Interviewer: One histidine at this site is touched by both the framework and the CDR3 loop of a nanobody. The target is an HPr domain-containing protein from Fictibacillus, possibly just one domain of it.

Its sequence is: MLKEAAKMKVICRTPLFAGNAGDVVRFFEKYEERVYVKKGGHTANGKSLLGLIALSCYPDSELDVICEPHNPSFYEELFTIGIFQRLPQ

The starting nanobody is: DVQLVESGGGLVQPGGSLRLSCAASGDVSSIQSMGWYRQAPGKQRELVATIRRSGSTKYADSVKGRFTISRDNAKNTVYLQMNSLRPEDTAVYYCNAFVIDSDDDPYYYWGQGTLVTVSS

Predicted structure:
């Protein structure tokens, strides 16, 4: 039996508001899967601009990104947009 | 924890049918959805079908109209009915469960896989 975390821990290198939050939403909207972003005890719909802004991310904030159903290509592509940096899991 | 036991794989001719089963046990009340993924040699694992606790389903475009996912709630078992099989459906099929534990942490659980070969 194989168990794995259904989230990807990342560092957001920029604040998530204004244009860069929009870039993140446009990236997430390319996927049919449900995408959530968690910071601390708060969870946002990753495809909601206002939801992402409400997380109040400062530079180098640690976040969890969740793609459901599981899509490995989503997690591989997440780091191509230049906003997120991979953390050891 | 959740355990997943797959069955039903085998060799079938093109145009044939197979039915896969995946029985879940353990902390089944924490399961939010179950589904099937497949992986052909040299390719990434890909979604085939999922069924959520609500009963809603999702299918990969390549299998729509040919494959049906269903659930027997009493047995905590999901099924994948595979009809009109093609050689391109050849892969190891993995059962998957999406679970949110008591600490609100999300996990995937995977079965060991069952081989489906579609060949004349």
């Amino acid at each position: 039996m194989l168990k794995e975390a259904a989230k990807m821990k990342v560092i957001c290198r920029t604040p998530l508001f204004a244009g860069n939050a929009g870039d993140v939403v446009r990236f997430f909207e390319k996927y049919e899967e449900r995408v959530y972003v968690k910071k601390g005890g708060h969870t946002a719909n990753g495809k909601s601009l206002l939801g992402l802004i409400a997380l109040s991310c400062y530079p180098d904030s640690e976040l969890d990104v969740i793609c459901e159903p599981h899509n490995p290509s989503f997690y591989e592509e997440l780091f191509t947009i230049g906003i997120f940096q991979r953390l050891p899991q | 924890d959740v355990q997943l036991v797959e069955s039903g794989g085998g060799l079938v001719q093109p145009g044939g049918s197979l039915r896969l089963s995946c029985a879940a046990s353990g902390d089944v009340s924490s399961i939010q959805s179950m589904g099937w993924y497949r992986q052909a040699p040299g390719k990434q694992r890909e979604l085939v079908a999922t069924i959520r606790r609500s009963g809603s389903t999702k299918y990969a475009d390549s299998v729509k109209g040919r494959f049906t996912i269903s659930r027997d709630n009493a047995k905590n078992t999901v099924y994948l009915q595979m009809n009109s099989l093609r050689p391109e459906d050849t892969a190891v099929y993995y059962c998957n469960a999406f679970v949110i534990d008591s600490d609100d942490d999300p996990y995937y659980y995977w079965g060991q896989g069952t081989l489906v070969t579609v060949s004349s």

How do they meet?

Designer: Numbering each chain sequentially, that histidine is target H70, contacted by binder Y37, Y108 and W110. CDR3 and the adjoining framework pair backbone to backbone with target L2, E4 and A6, while CDR2 lies by target R34, E68 and P69. Every structure here is computed, and every binding verdict comes from scoring those models rather than from measurement.

Interviewer: What does the first step, R52Q+Y108T, do?

Designer: R52 in CDR2 forms a salt bridge with target E68 and rests against the like-charged R34. Y108 in CDR3 lies on target E4, A6 and H70. The pair is predicted to weaken binding. No reliable pose emerges, perhaps because a salt bridge and a broad ring disappear together.

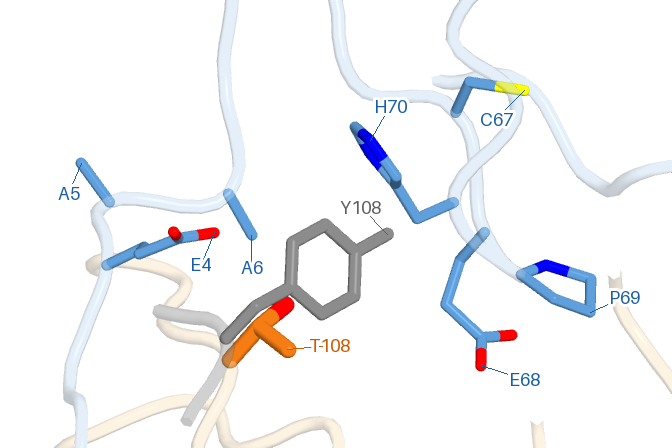
Y108T near target E4, A6 and H70, with the old side chain gray, the new one orange and target residues blue. Only one of the repeated predictions is pictured each time, with dashes for its possible hydrogen bonds; the description keeps to bonds found in a majority of the models.

Interviewer: Back on the starting design, what about Y107K+Y108S?

Designer: Y107, also in CDR3, covers target K3 and A5. With both tyrosines replaced, predicted binding is much weaker, and the binder's placement is uncertain. Lysine may be repelled by K3, and serine offers little surface.

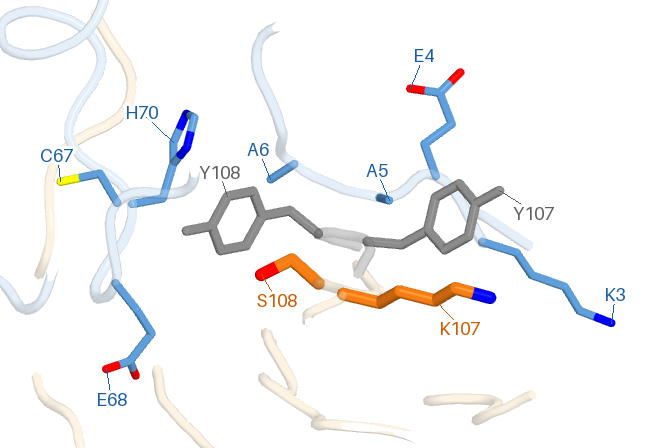
Y107K+Y108S beside target K3, E4, A5, A6 and H70.

Interviewer: And Y107T+Y108G?

Designer: These replace the same rings along the target's first strand. This is expected to be a far weaker binder, with no dependable pose. No charge is added here, so lost packing is a plausible cause, along with glycine's flexibility.

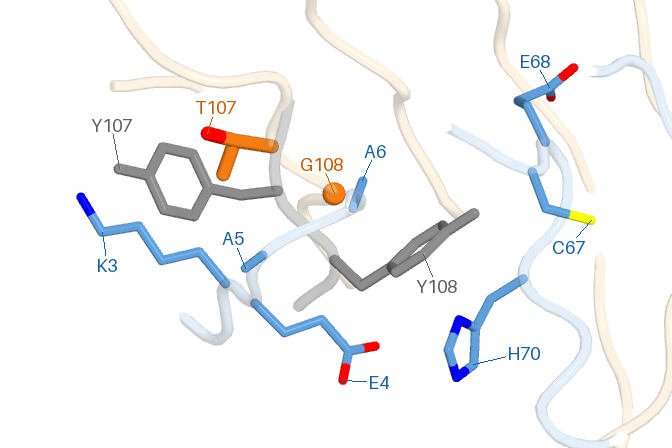
Y107T+Y108G along target K3 to A6 and H70.

Interviewer: What happens with P106D+Y107E?

Designer: P106 in CDR3 nestles against target A6, K7 and I66, and Y107 against K3 and A5. The mutations are predicted to be very harmful, leaving the complex poorly defined. Although target lysines are near, acids probably suit the nonpolar A6 and I66 badly.

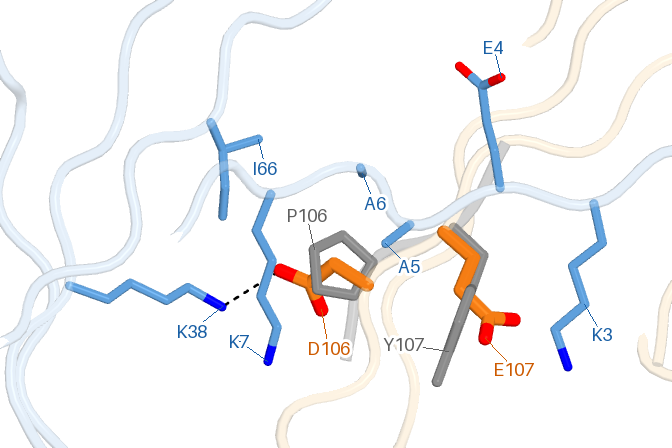
P106D+Y107E near target K3, A5, A6, K7 and I66.

Interviewer: How does Y107R+Y108F fare?

Designer: Besides its ring contacts, Y108 hydrogen-bonds to the backbone of target E4, C67 and H70, while Y107 shields K3. Predicted binding is weaker. The pose shifts: R107 only grazes target E4, and F108 lies along I66 to H70 without the E4 backbone pairing. Some contacts elsewhere come and go, but the disrupted pairing may matter most.

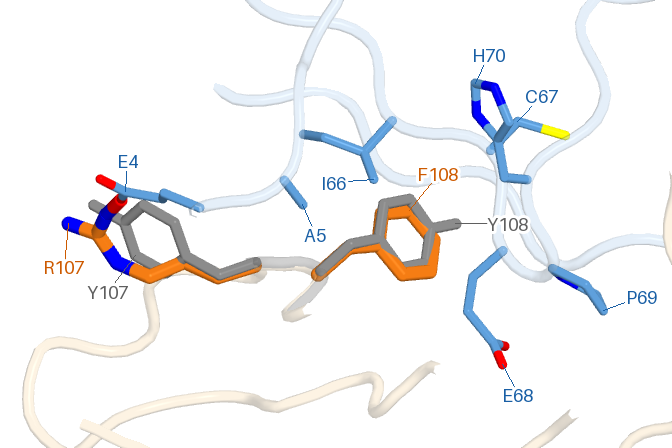
Y107R+Y108F by target E4 and I66 to H70, with the old binder laid onto the new pose.

Interviewer: What about S33Y+D104W?

Designer: S33 in CDR1 hydrogen-bonds to target E68, and D104 in CDR3 forms a salt bridge with target K38. The change is predicted to weaken binding. The model settles on no clear arrangement; bulky rings may fit poorly where small polar groups serve.

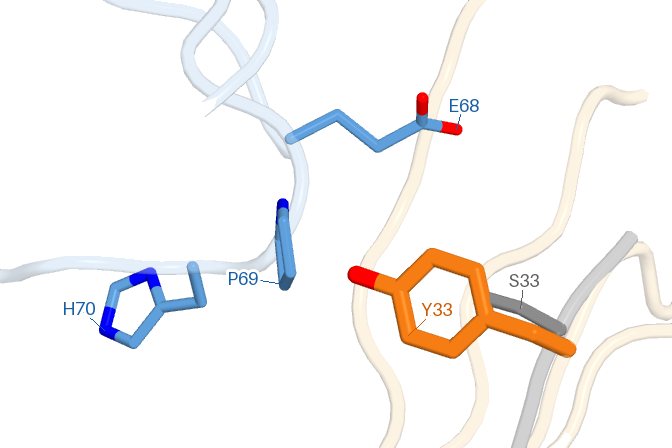
S33Y beside target E68, P69 and H70.

Interviewer: And Y108T+Y109D?

Designer: Y108 spans target E4, A6 and H70, and its CDR3 neighbor Y109 both leans on and hydrogen-bonds to target K3. Predicted binding is far weaker, without a trustworthy pose. Aspartate could pair with K3, but apparently that cannot make up for the missing rings.

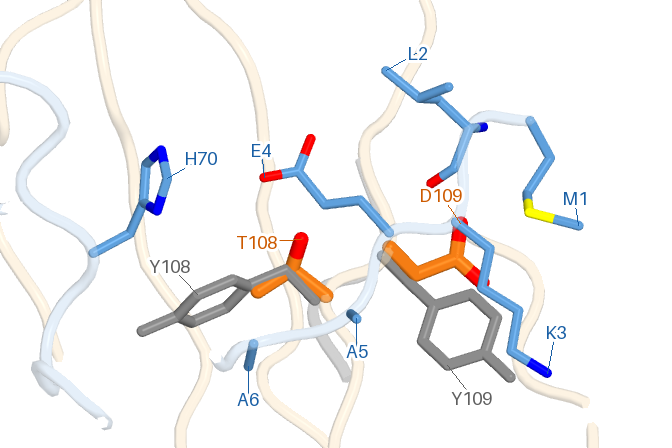
Y108T+Y109D near target K3, E4, A6 and H70, with the variant laid onto the earlier design's pose.

Interviewer: What does S54D+K58Y do?

Designer: Both are in CDR2. S54 has no lasting target contact, and K58 just brushes target E32, E33 and P69. The pair is predicted to be harmless, with no real gain, so it is not kept. Y58 rests on E32 and D54 skims target R34, contacts that may be too peripheral to matter.

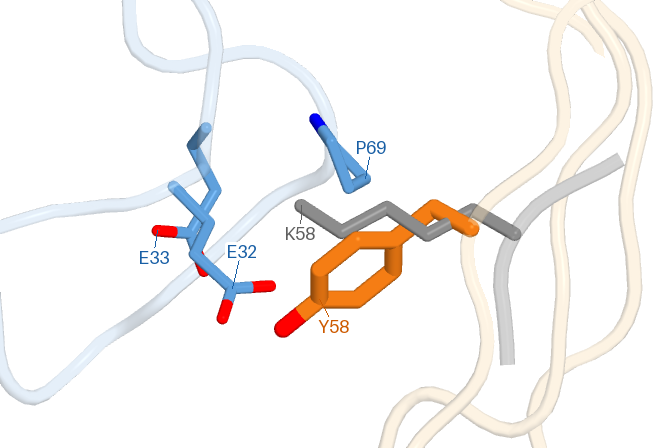
K58Y near target E32, E33 and P69.

Interviewer: How about D105K+Y107V?

Designer: D105 in CDR3 has a salt bridge to target K7, and Y107 lies over K3 and A5. The variant is expected to be a weaker binder, and its position is unresolved. Lysine facing K7 could turn attraction into repulsion, while valine covers less than tyrosine.

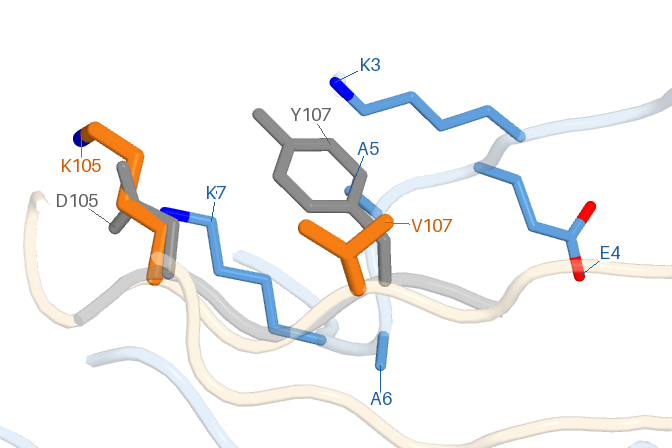
D105K+Y107V near target K3, A5 and K7.

Interviewer: And D105Q+Y109V?

Designer: These remove the salt bridge to target K7 and the ring on target K3. Predicted binding is about the same, and the starting design stays. Q105 hydrogen-bonds to K7, V109 touches target M1, and binder Y108 gains a hydrogen bond to target Y75. These substitutes seem to compensate, so neither original side chain looks essential.

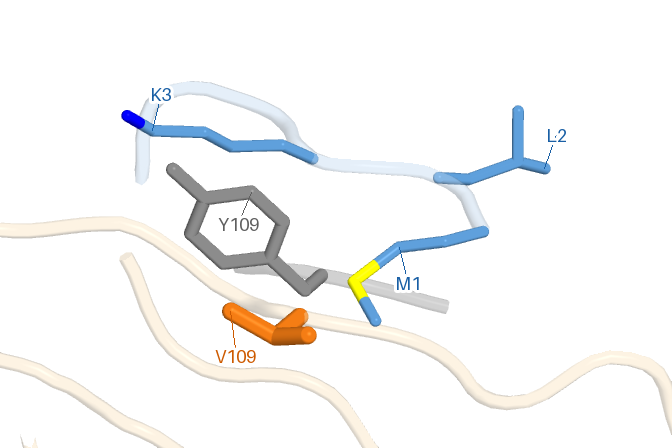
Y109V beside target M1, L2 and K3.

Interviewer: What comes of K58R+F98Q?

Designer: K58 is in faint contact with target E32, E33 and P69, whereas F98 in CDR3 presses on target A6 and E68. This is predicted to weaken binding sharply. No firm pose results. Losing the central ring is the likelier cause, though the mutations aren't separated.

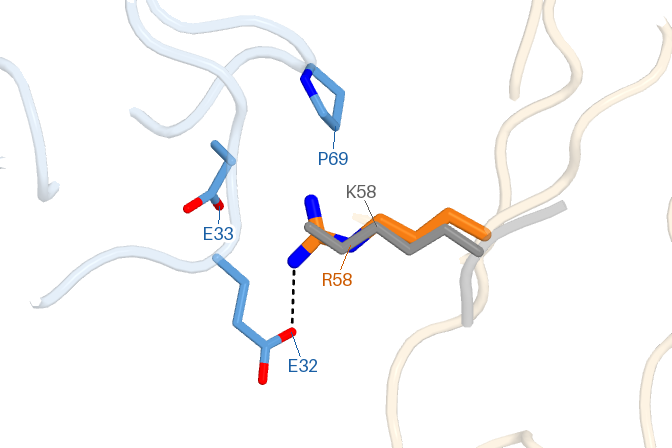
K58R near target E32, E33 and P69.

Interviewer: And S33H+F98K?

Designer: Both original residues contact target E68, and F98 also reaches A6. Predicted binding is much weaker, with no convincing placement. Lysine might seem a match for E68, but a charge probably cannot replace a ring against A6, and histidine may crowd the spot.

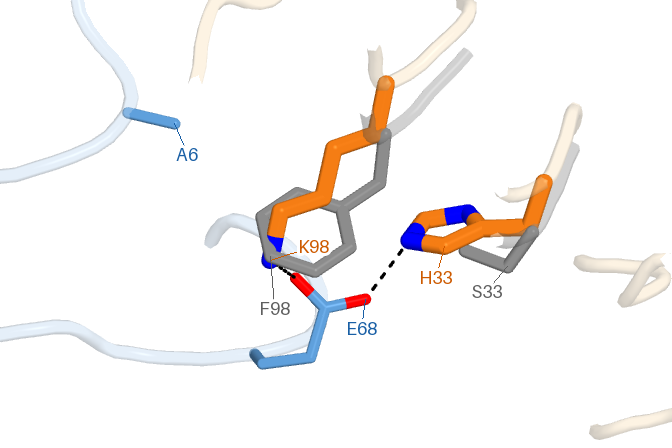
S33H+F98K by target A6 and E68.

Interviewer: What about F98L+Y107S?

Designer: F98 covers target A6 and E68, and Y107 covers K3 and A5. The pair is predicted to be very harmful, and the binder finds no definite seat. Leucine stays nonpolar, so either ring shape matters at 98, or losing Y107 is enough, or both.

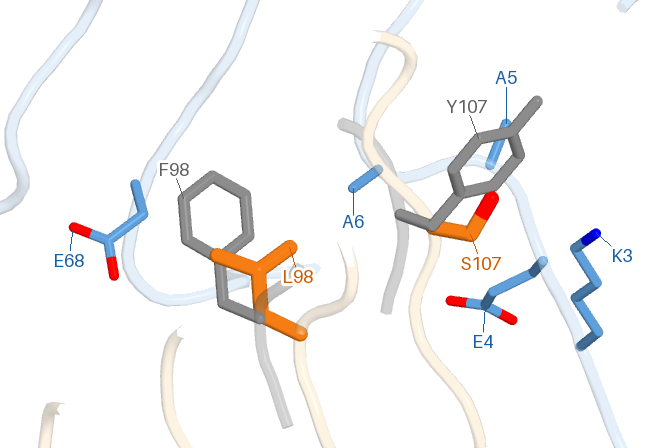
F98L+Y107S near target K3, A5, A6 and E68.

Interviewer: How does K58M+P106A do?

Designer: K58 hardly reaches target E32, E33 and P69. P106 contacts target A6, K7 and I66, and pairs with the A6 backbone. The change is predicted to strengthen binding, making this the best design so far. M58 settles against E32, E33 and P69, while A106 keeps the backbone bond and the I66 contact. Binder Y108 gains a bond to target Y75, and D105 loses its bridge to K7. Methionine's snugger fit may help, but the credit could belong to either mutation.

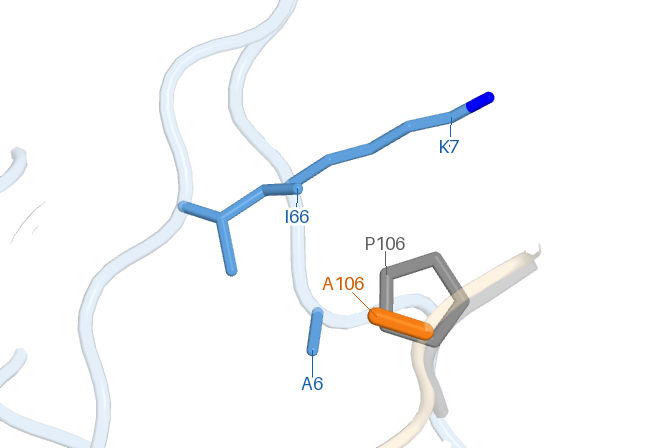
P106A beside target A6, K7 and I66.

Interviewer: Building on that design, what does R52E+M58R do?

Designer: R52 bridges to target E68 beside R34, and M58 lies on target E32, E33 and P69. Predicted binding is far weaker. Yet E52 forms a salt bridge with R34, R58 does so with E32 and E33, and binder D105 regains K7. The contacts don't readily explain this, though losing the hold on E68 and P69 may cost more than exposed charge pairs return.

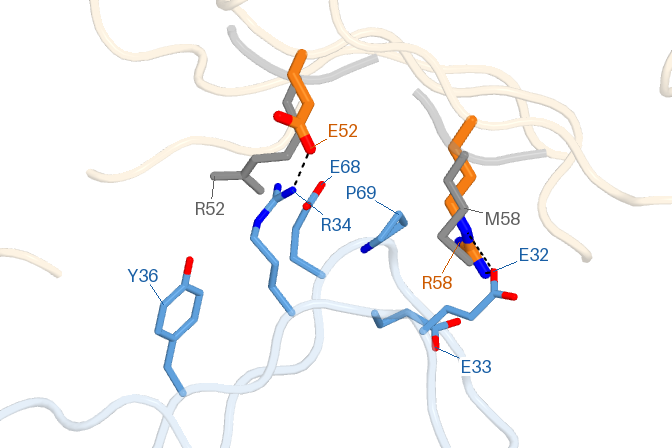
R52E+M58R near target E32, E33, R34, E68 and P69.

Interviewer: And M58V+Y109A?

Designer: M58 reaches target E32, E33 and P69, and Y109 rests on target K3. This is expected to be a much weaker binder than the best design so far, and its pose is uncertain. Shorter side chains may lose their grip at both edges of the site.

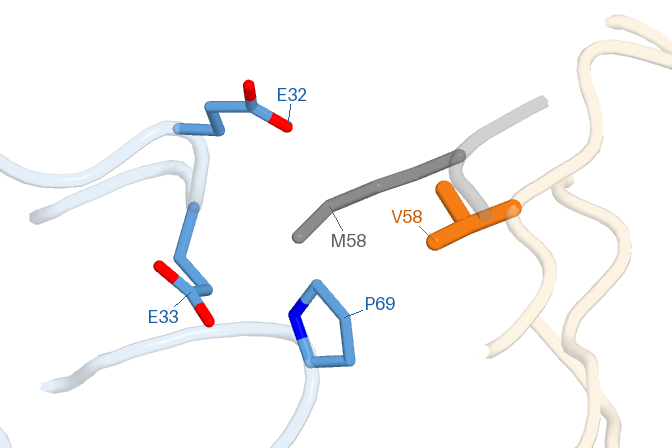
M58V near target E32, E33 and P69.

Interviewer: What about R52K+F98H?

Designer: R52 meets target R34 and E68, and F98 now sits on target A6, I66 and E68. The mutations are predicted to weaken binding greatly, with no reliable pose. Although a positive charge and a ring both remain, histidine may be too small and polar for that patch, and lysine lacks arginine's flat end.

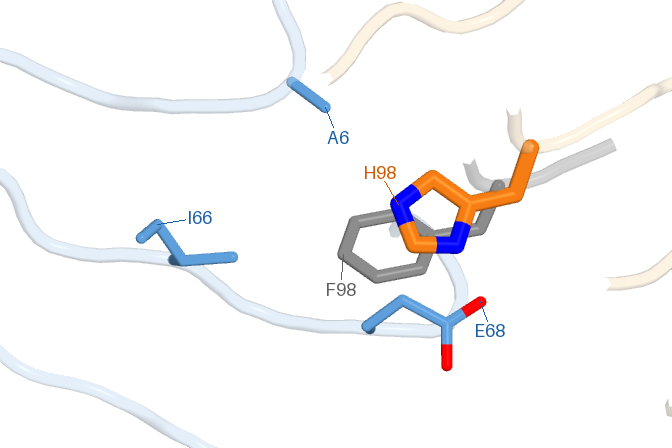
F98H by target A6, I66 and E68.

Interviewer: And R52W+Y108W?

Designer: R52 pairs with target E68 but crowds the positive R34. Y108 lies on target E4, A6 and H70 and hydrogen-bonds to C67 and Y75. Predicted binding is stronger, and both mutations are kept. W52 lies against R34 and E68 without the charge conflict. W108 preserves the packing and the E4 backbone pairing, and hydrogen-bonds to E68. Binder S54, D103 and D104 gain bonds to target R34, K38 and T43 respectively, while D104 loses its salt bridge and W110 leaves H70. Broader rings and less repulsion plausibly help, though neither mutation is tested alone.

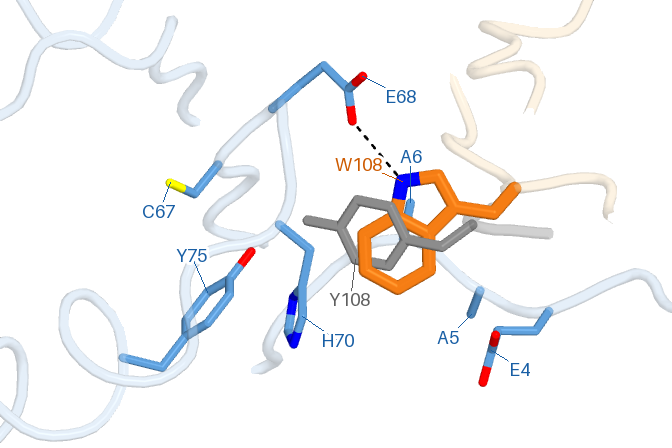
Y108W near target E4, A6, E68, H70 and Y75.

Interviewer: Which design is best overall?

Designer: The one with R52W+K58M+P106A+Y108W. Its predicted binding is far stronger than the starting design's, with moderate confidence in the modelled interface.

Its sequence is: DVQLVESGGGLVQPGGSLRLSCAASGDVSSIQSMGWYRQAPGKQRELVATIWRSGSTMYADSVKGRFTISRDNAKNTVYLQMNSLRPEDTAVYYCNAFVIDSDDDAYWYWGQGTLVTVSS

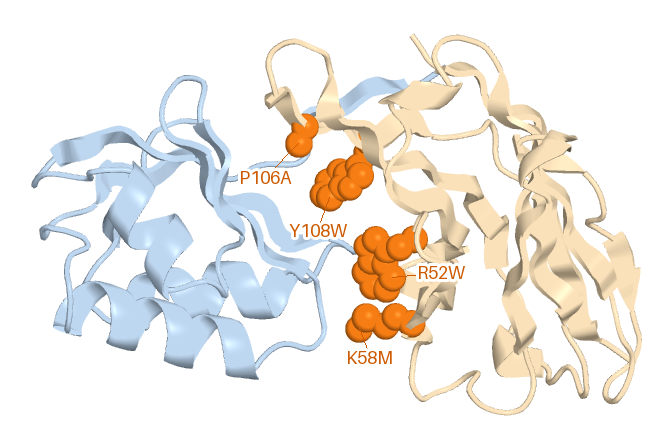
The final complex, with the target pale blue, the binder pale orange and side chains that differ from the start as orange spheres.

Interviewer: So what does this target want from a binder?

Designer: The predictions favor backbone pairing from binder 106, 108 and 110 to target A6, E4 and L2, supported by aromatic side chains. That means phenylalanine at 98 over target A6, I66 and E68, tyrosine at 107 over K3 and A5, and a large ring able to hydrogen-bond at 108, beside H70. Every variant replacing F98 or Y107 has weaker predicted binding, though each carries a second mutation.

In CDR2, they favor tryptophan at 52 against target R34 and E68, and methionine at 58 reaching P69. Alanine suits 106, and a small polar residue at 33 keeps the bond to target E68. Positions 105 and 109 look more forgiving, accepting glutamine and valine together.

The models argue against small residues at 107 and 108, against charges at 98, 106 and 107, and against trading close packing for salt bridges just because opposite charges are nearby.